Our target is the sorbose subfamily IIB component of a phosphotransferase system (PTS) from Eubacteriales, part of the machinery bacteria use to import and phosphorylate sugars.

Target sequence: MNEIILSRVDSRLIHGQVMTMWSKTGGINHIYVVDDQVASDPFMKDVYLMAVPDSLGVTIHSVDDAVSQYKNGQMPDAKLLVLIKDVTTAYRLWKQGFPMESLQIGNLTPQKKTKILHRSSRLSEEHMPELLEMRRGGVMVYAQSVPTEKKIDVETWA

We start from this 64-residue minibinder: QLFSAEEVLEYLEERGMENKYFVYRYIKKVEKRRKRRGKNKPVLITLEELEQIIDVVEYYAKNN

Folding the sequences together gives this model.
């Protein structure tokens, strides 16, 4: 049986904060990365796989593969951190039926000429159309970059 | 634009990056691991991928 403990958008994917803080949350024992580019790049997959300690599972999937795994009952039997590079990928994943009770906006790369709404995550106005659609569809979408910050529901900026 | 590991090192040298040798060594370690698994094709790295590799190397170096 699998359990999604956290779904996080983080433009850096696997980096120090994920490894030292978020991967230790809620009994997480598997990082489930969803990213089309990395999934299709065996070298970059190995870059990430080598950096993660053996005690922590890590797998890397395209959006299509992740949806297929869910629909076919093939998700890892683990407590998952679902880790996603950007809002558009999270939106595509949700639209295709991947389970998402909540979505944490942790670290984004803002485009220039857009208003920053939440400083630590760099959540900006450009991200809001997709996030608000997800929120209206029942996803608890919130900004939180580090565990000590308060969660801020994206409806705050609607 | 695509970079070999050696070109990455040159690129990082030109920019004065202090972690250039750690980044180069990590790339070579990944290549060596892949070679042992029969994956002998040359590795060419985009600038976006290099940025991701630098982030991983910074974590890896502090924890290993």
């Amino acid at each position: 049986m699998n359990e999604i403990i956290l779904s996080r958008v983080d433009s850096r994917l696997i980096h120090g904060q994920v490894m030292t803080m978020w991967s230790k949350t809620g009994g997480i024992n598997h990082i489930y990365v969803v990213d089309d580019q990395v999934a299709s790049d065996p070298f970059m997959k190995d870059v990430y796989l080598m950096a993660v300690p053996d005690s922590l599972g890590v797998t890397i999937h395209s959006v299509d593969d992740a949806v297929s795994q869910y629909k076919n009952g093939q998700m890892p039997d683990a407590k998952l951190l679902v880790l996603i590079k950007d809002v558009t990928t999270a939106y595509r994943l949700w639209k295709q039926g991947f389970p998402m009770e909540s979505l944490q906006i942790g670290n984004l790369t803002p485009q220039k000429k857009t208003k920053i709404l939440h400083r630590s995550s760099r959540l900006s106005e450009e991200h809001m159309p997709e996030l608000l659609e997800m929120r209206r569809g029942g996803v608890m979408v919130y900004a939180q970059s580090v565990p000590t910050e308060k969660k801020i529901d994206v409806e705050t900026w609607a | 634009q695509l970079f070999s590991a050696e070109e990455v090192l040159e690129y990082l040298e030109e920019r004065g990056m202090e972690n250039k040798y750690f980044v180069y060594r990590y790339i070579k370690k990944v290549e060596k691991r892949r070679k042992r698994r029969g994956k002998n094709k040359p590795v060419l790295i985009t600038l976006e991928e290099l940025e991701q590799i630098i982030d991983v190397v910074e974590y890896y170096a502090k924890n290993n």

The target's site combines a loop and helix running from S11 to T20 with a helical stretch around D41 to A51, and K85 lies nearby. The binder faces it mainly with its second and third helices. All the structures are predictions, and every change in binding is a computational model's judgment of those predicted interfaces, with nothing measured.

## Step 1: position 56

We begin with V to A at position 56, in the binder's third helix. The variant is predicted to bind far more weakly. V56 rests against the target's V47 and Y48, whereas with alanine no reliable complex emerges. Losing two methyl groups probably leaves a gap against this nonpolar surface. We keep the starting design.

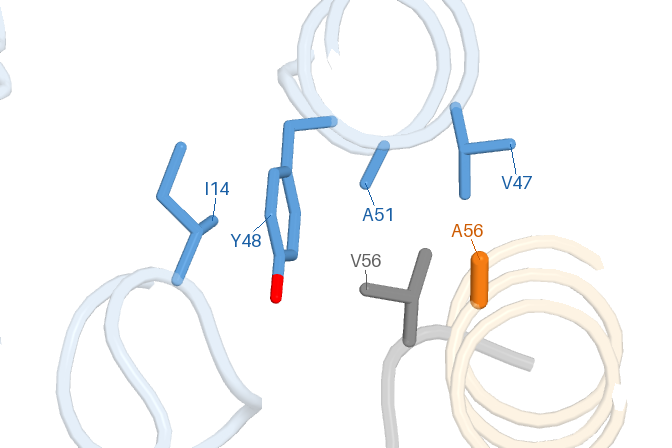
V to A at position 56 near target I14, V47, Y48 and A51, with the old side chain gray, the new one orange and target residues blue. Only one of the repeated predictions is pictured each time, with dashes for its possible hydrogen bonds; the text goes by what most predictions agree on, which may be fewer bonds.

## Step 2: positions 49 and 59

Next come E to K at position 49 and Y to F at position 59, both in the third helix. Together they are predicted to improve binding greatly. E49 puts a negative charge beside the target's D41; lysine turns that repulsion into a salt bridge and still touches target M44. F59 keeps tyrosine's contacts with target G16 and M19, though not T20, and binder I53 loses contact with target F43.

The charge reversal is an attractive explanation, but we cannot divide the credit. Both substitutions enter the best design so far.

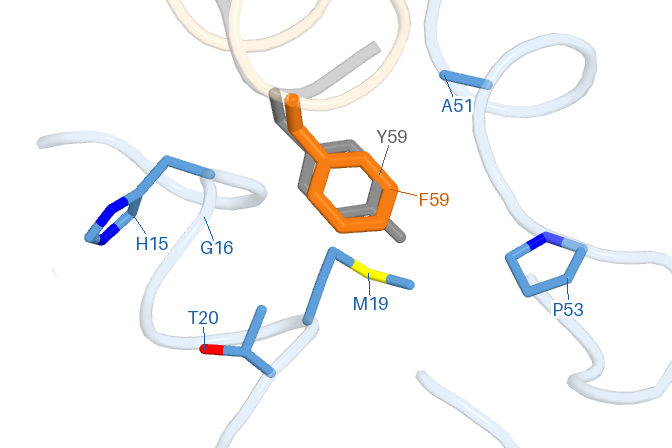
Y to F at position 59, near target H15, G16, M19 and T20.

## Step 3: positions 31 and 59

Now we pair E to R at position 31 with F to S at position 59. The modelled interface deteriorates sharply, and the binder has no dependable placement. E31, in the second helix, only grazes target F43, while F59 lies against target G16 and M19. Replacing that ring with a small polar group seems the likelier cause, although the arginine may contribute. Neither is kept.

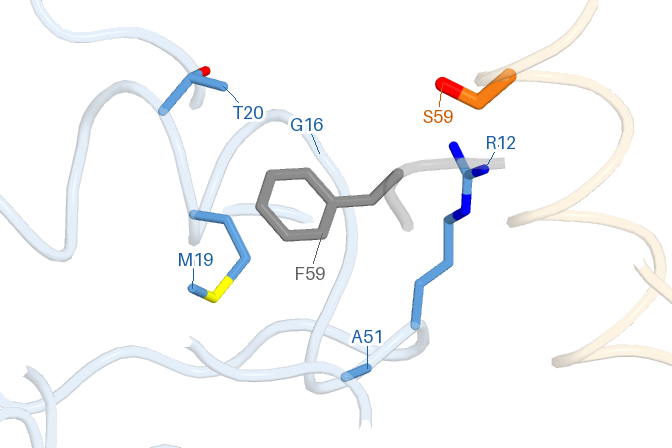
F to S at position 59, laid onto the earlier design's pose near target G16, M19 and T20.

## Step 4: positions 53 and 56

Take I to L at position 53 with V to Q at position 56. This is computed to be highly unfavorable. I53 contacts target M44 and V47, and V56 contacts V47 and Y48; the variant cannot be placed with confidence. Leucine changes the branching and glutamine brings a longer, polar side chain, so either could spoil the fit. We drop both.

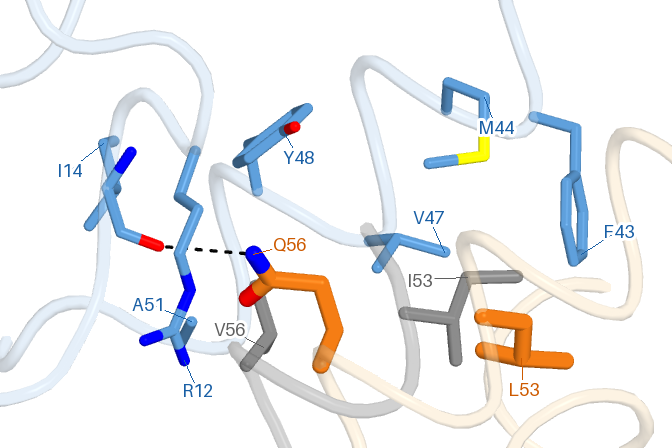
I to L at position 53 and V to Q at position 56, near target M44, V47 and Y48.

## Step 5: positions 49 and 52

We try K to L at position 49 and Q to N at position 52, in the third helix. The pair is predicted to impair binding severely. Leucine still touches target M44 but gives up the salt bridge to D41. Glutamine also sits against M44, whereas the shorter asparagine merely brushes target M44, Y48 and K85. Either loss could matter, and we keep neither change.

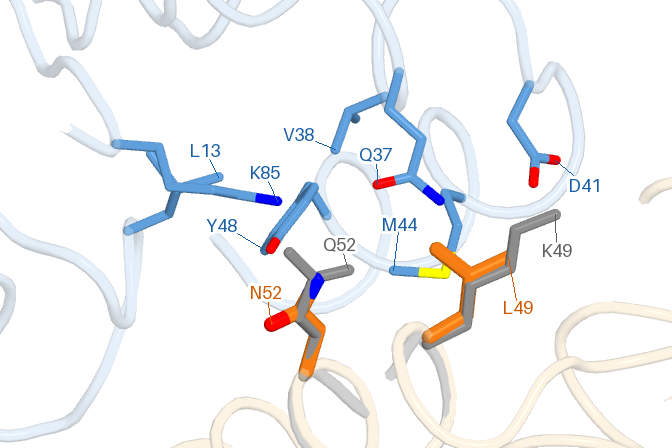
K to L at position 49 and Q to N at position 52, near target D41, M44, Y48 and K85.

## Step 6: position 10

In the first helix, we substitute E to A at position 10. Predicted binding is essentially unchanged. Neither side chain makes lasting contact with the target, which fits that result. E10 stays.

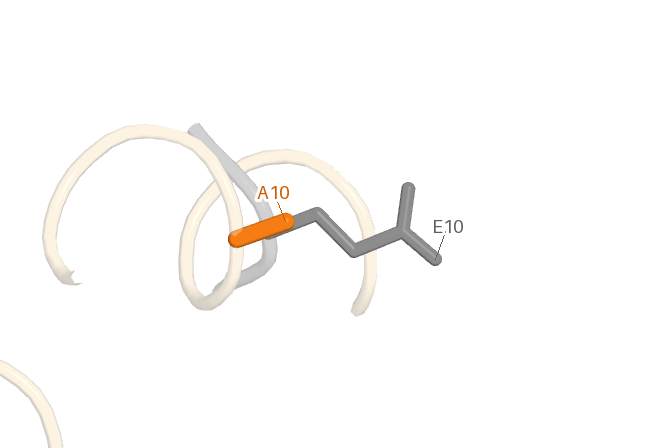
E to A at position 10, with no target residue close enough to draw.

## Step 7: position 55

Back in the third helix, we have D to N at position 55. The substitution is computed to be about neutral. Aspartate forms a salt bridge with target R12; asparagine loses the charge pairing but still lies against R12, and binder F59 gains contact with target H15. Perhaps these changes offset each other, or the bridge contributes little. We retain D55.

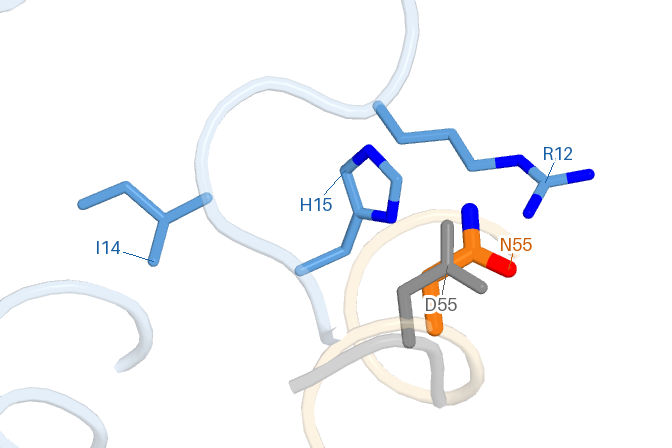
D to N at position 55, near target R12, I14 and H15.

## Step 8: positions 43 and 53

Here the substitutions are V to I at position 43 and I to R at position 53. The design is predicted to bind much more weakly, with no convincing bound arrangement. V43, in a binder loop, touches the target's F43, and I53 touches target M44 and V47. A long, charged arginine plausibly suits that greasy surface poorly, though we cannot clear the loop change. Both are discarded.

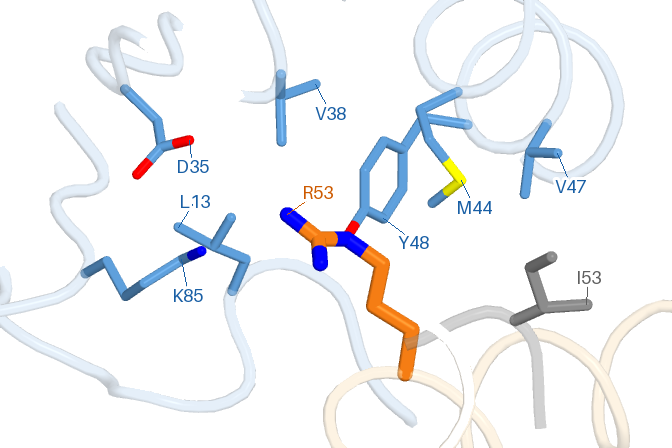
I to R at position 53, laid onto the earlier design's pose near target M44, V47 and Y48.

## Step 9: position 52

Consider Q to L at position 52. The modelled interface clearly improves. Where glutamine contacts target M44, leucine reaches R12 and L13 as well. Nearby, binder V56 trades target V47 for I14, while binder Y26 and K49 gain packing against target A51 and D41, respectively.

A nonpolar side chain seems to fill the space between the target's loop and helix better than an amide. L52 joins the best design so far.

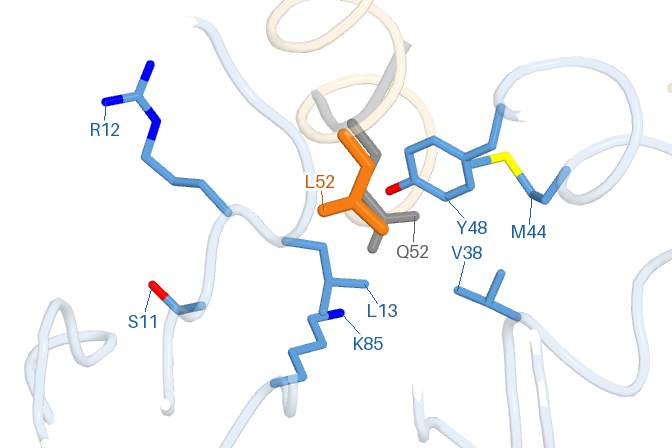
Q to L at position 52, near target R12, L13 and M44.

## Step 10: position 56

We turn to V to E at position 56. It is predicted to impair binding drastically. Valine now nestles among target I14, Y48 and A51, and glutamate yields no trustworthy complex. Burying a charge there would be costly. With alanine and the glutamine-containing pair, this suggests that both size and nonpolar character matter. V56 remains.

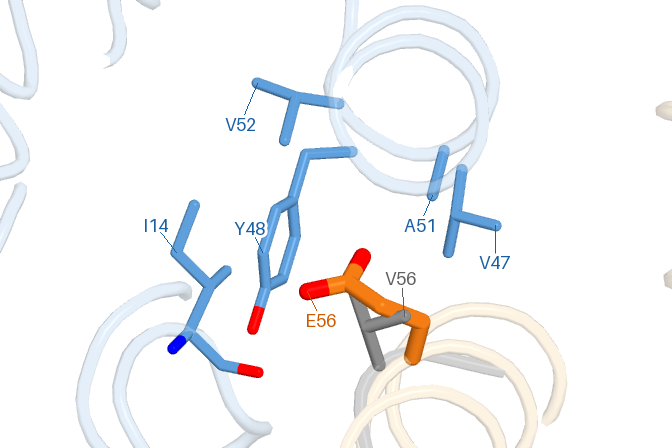
V to E at position 56, laid onto the earlier design's pose near target I14, Y48 and A51.

## Step 11: position 29

In the second helix, we try K to E at position 29. This design is predicted to bind more tightly. Both side chains lie against target M50, and binder Y26 gains contact with M50 too. Glutamate forms no salt bridge with the target, so the contacts do not fully explain the gain. We carry E29 forward.

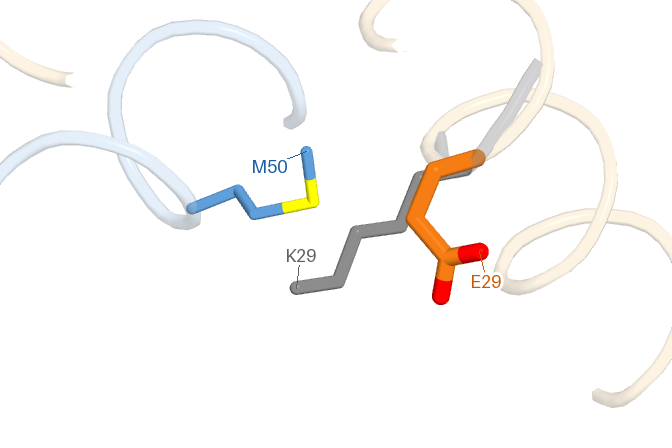
K to E at position 29, beside target M50.

## Step 12: position 62

Near the binder's C terminus comes K to A at position 62. The modelled interface is neither better nor worse to any real degree. Lysine has no persistent target contact to lose, and alanine adds none. We leave K62 in place.

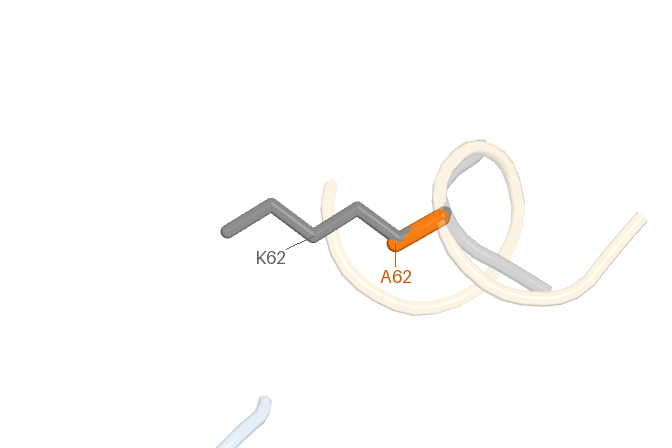
K to A at position 62, with no target residue near enough to show.

## Step 13: position 53

Now comes I to Y at position 53, which is computed to be strongly unfavorable. Isoleucine fits against target M44 and V47, while tyrosine leaves the binder's placement uncertain. The ring may be too bulky. Since the pairs containing leucine or arginine also fare badly, this spot may be selective for shape. I53 stays.

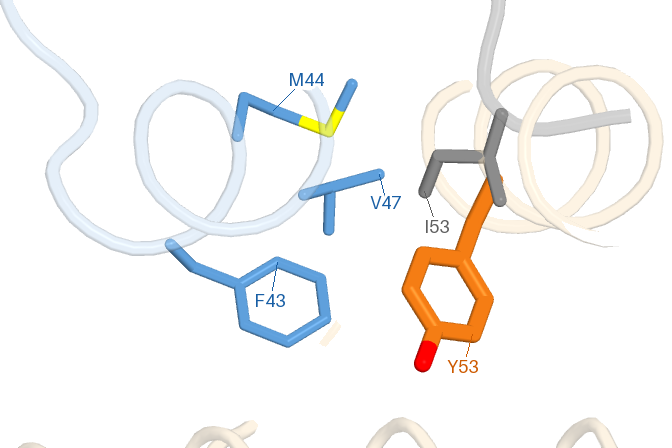
I to Y at position 53, near target F43, M44 and V47.

## Step 14: position 33

In the second helix, we make R to K at position 33. Predicted binding hardly moves. Both residues are long, flexible and positive, and both lie against target M50, so lysine apparently does the same job. We keep R33.

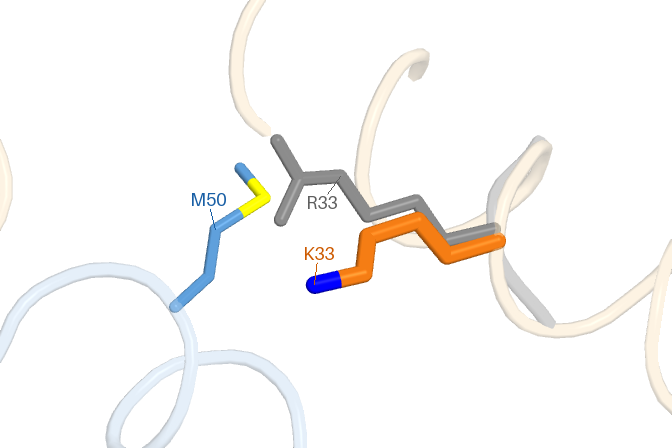
R to K at position 33, beside target M50.

## Step 15: position 33

At the same spot, we try R to W at position 33. This is predicted to impair binding. Tryptophan touches target D46 as well as M50, but the surroundings shift. Binder K39 replaces R37 in a salt bridge with D46, binder R34 loses its packing on target P42, and binder V56 loses target I14. The rigid ring may disturb more than it adds, and we set it aside.

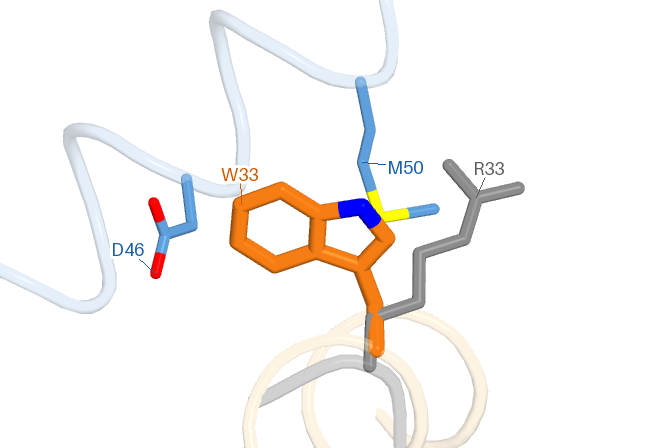
R to W at position 33, near target D46 and M50.

## Step 16: positions 33 and 52

We combine R to V at position 33 with L to R at position 52. The modelled interface deteriorates greatly. Valine scarcely reaches target M50. Arginine hydrogen-bonds to the backbone of target S11, but gives up leucine's contacts with R12, L13 and M44 and brings positive charge close to target K85. Binder K49 loses packing on target D41, and binder V56 shifts from target I14 to V47.

Lost packing and charge repulsion are both plausible causes, though we cannot separate the substitutions. Neither is adopted.

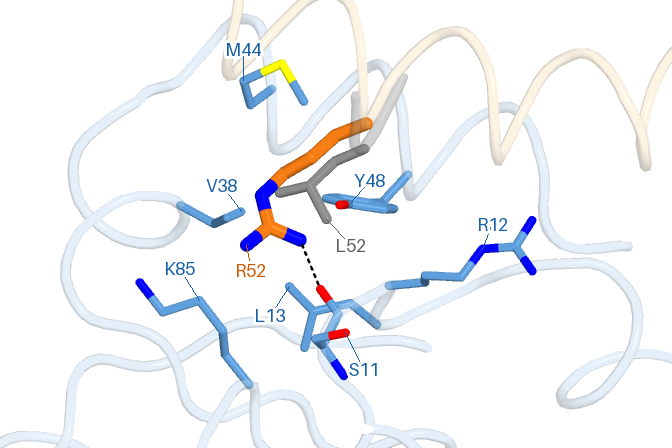
L to R at position 52, near target S11, R12, L13, M44 and K85.

## The design and its target

The best design overall comes from step 11 and carries E29, K49, L52 and F59. Its modelled interface is confident, and it is predicted to bind far more tightly than the start.

Final sequence: QLFSAEEVLEYLEERGMENKYFVYRYIKEVEKRRKRRGKNKPVLITLEKLELIIDVVEFYAKNN

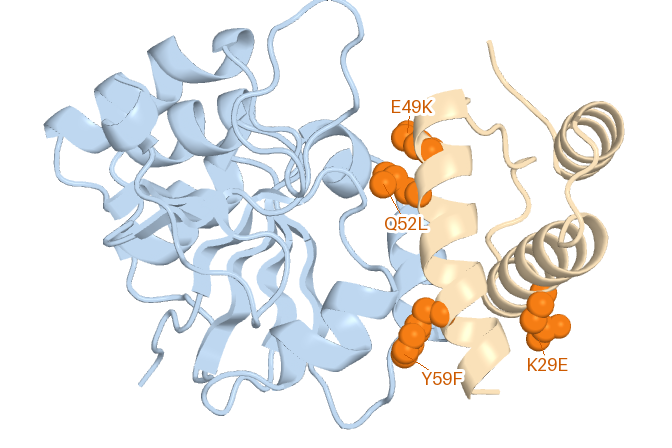
The whole final complex, with the target pale blue, the binder pale orange and side chains that differ from the start as orange spheres.

So what does this target want? The predictions favor a closely fitted nonpolar face on the binder's third helix: leucine at 52 against target L13 and M44, isoleucine at 53 against M44 and V47, and valine at 56 against I14 and Y48. They also favor lysine at 49 opposite target D41 and phenylalanine at 59 over G16 and M19, though these changes are supported only in paired substitutions.

On the second helix, the predictions favor glutamate over lysine at 29, and a long, flexible arginine or lysine at 33, beside target M50. Binder Y26 hydrogen-bonds to the target's backbone, V30 covers target F43 and V47, and R34 and R37 pair with target D46, but these positions remain untested. Positions 10 and 62 tolerate alanine, and 55 tolerates asparagine.

The predictions argue against shrinking or charging position 56 and against the bulky rings tried at 33 and 53. Less certainly, they discourage arginine at 52 or 53, serine at 59, and an acid facing the target's D41.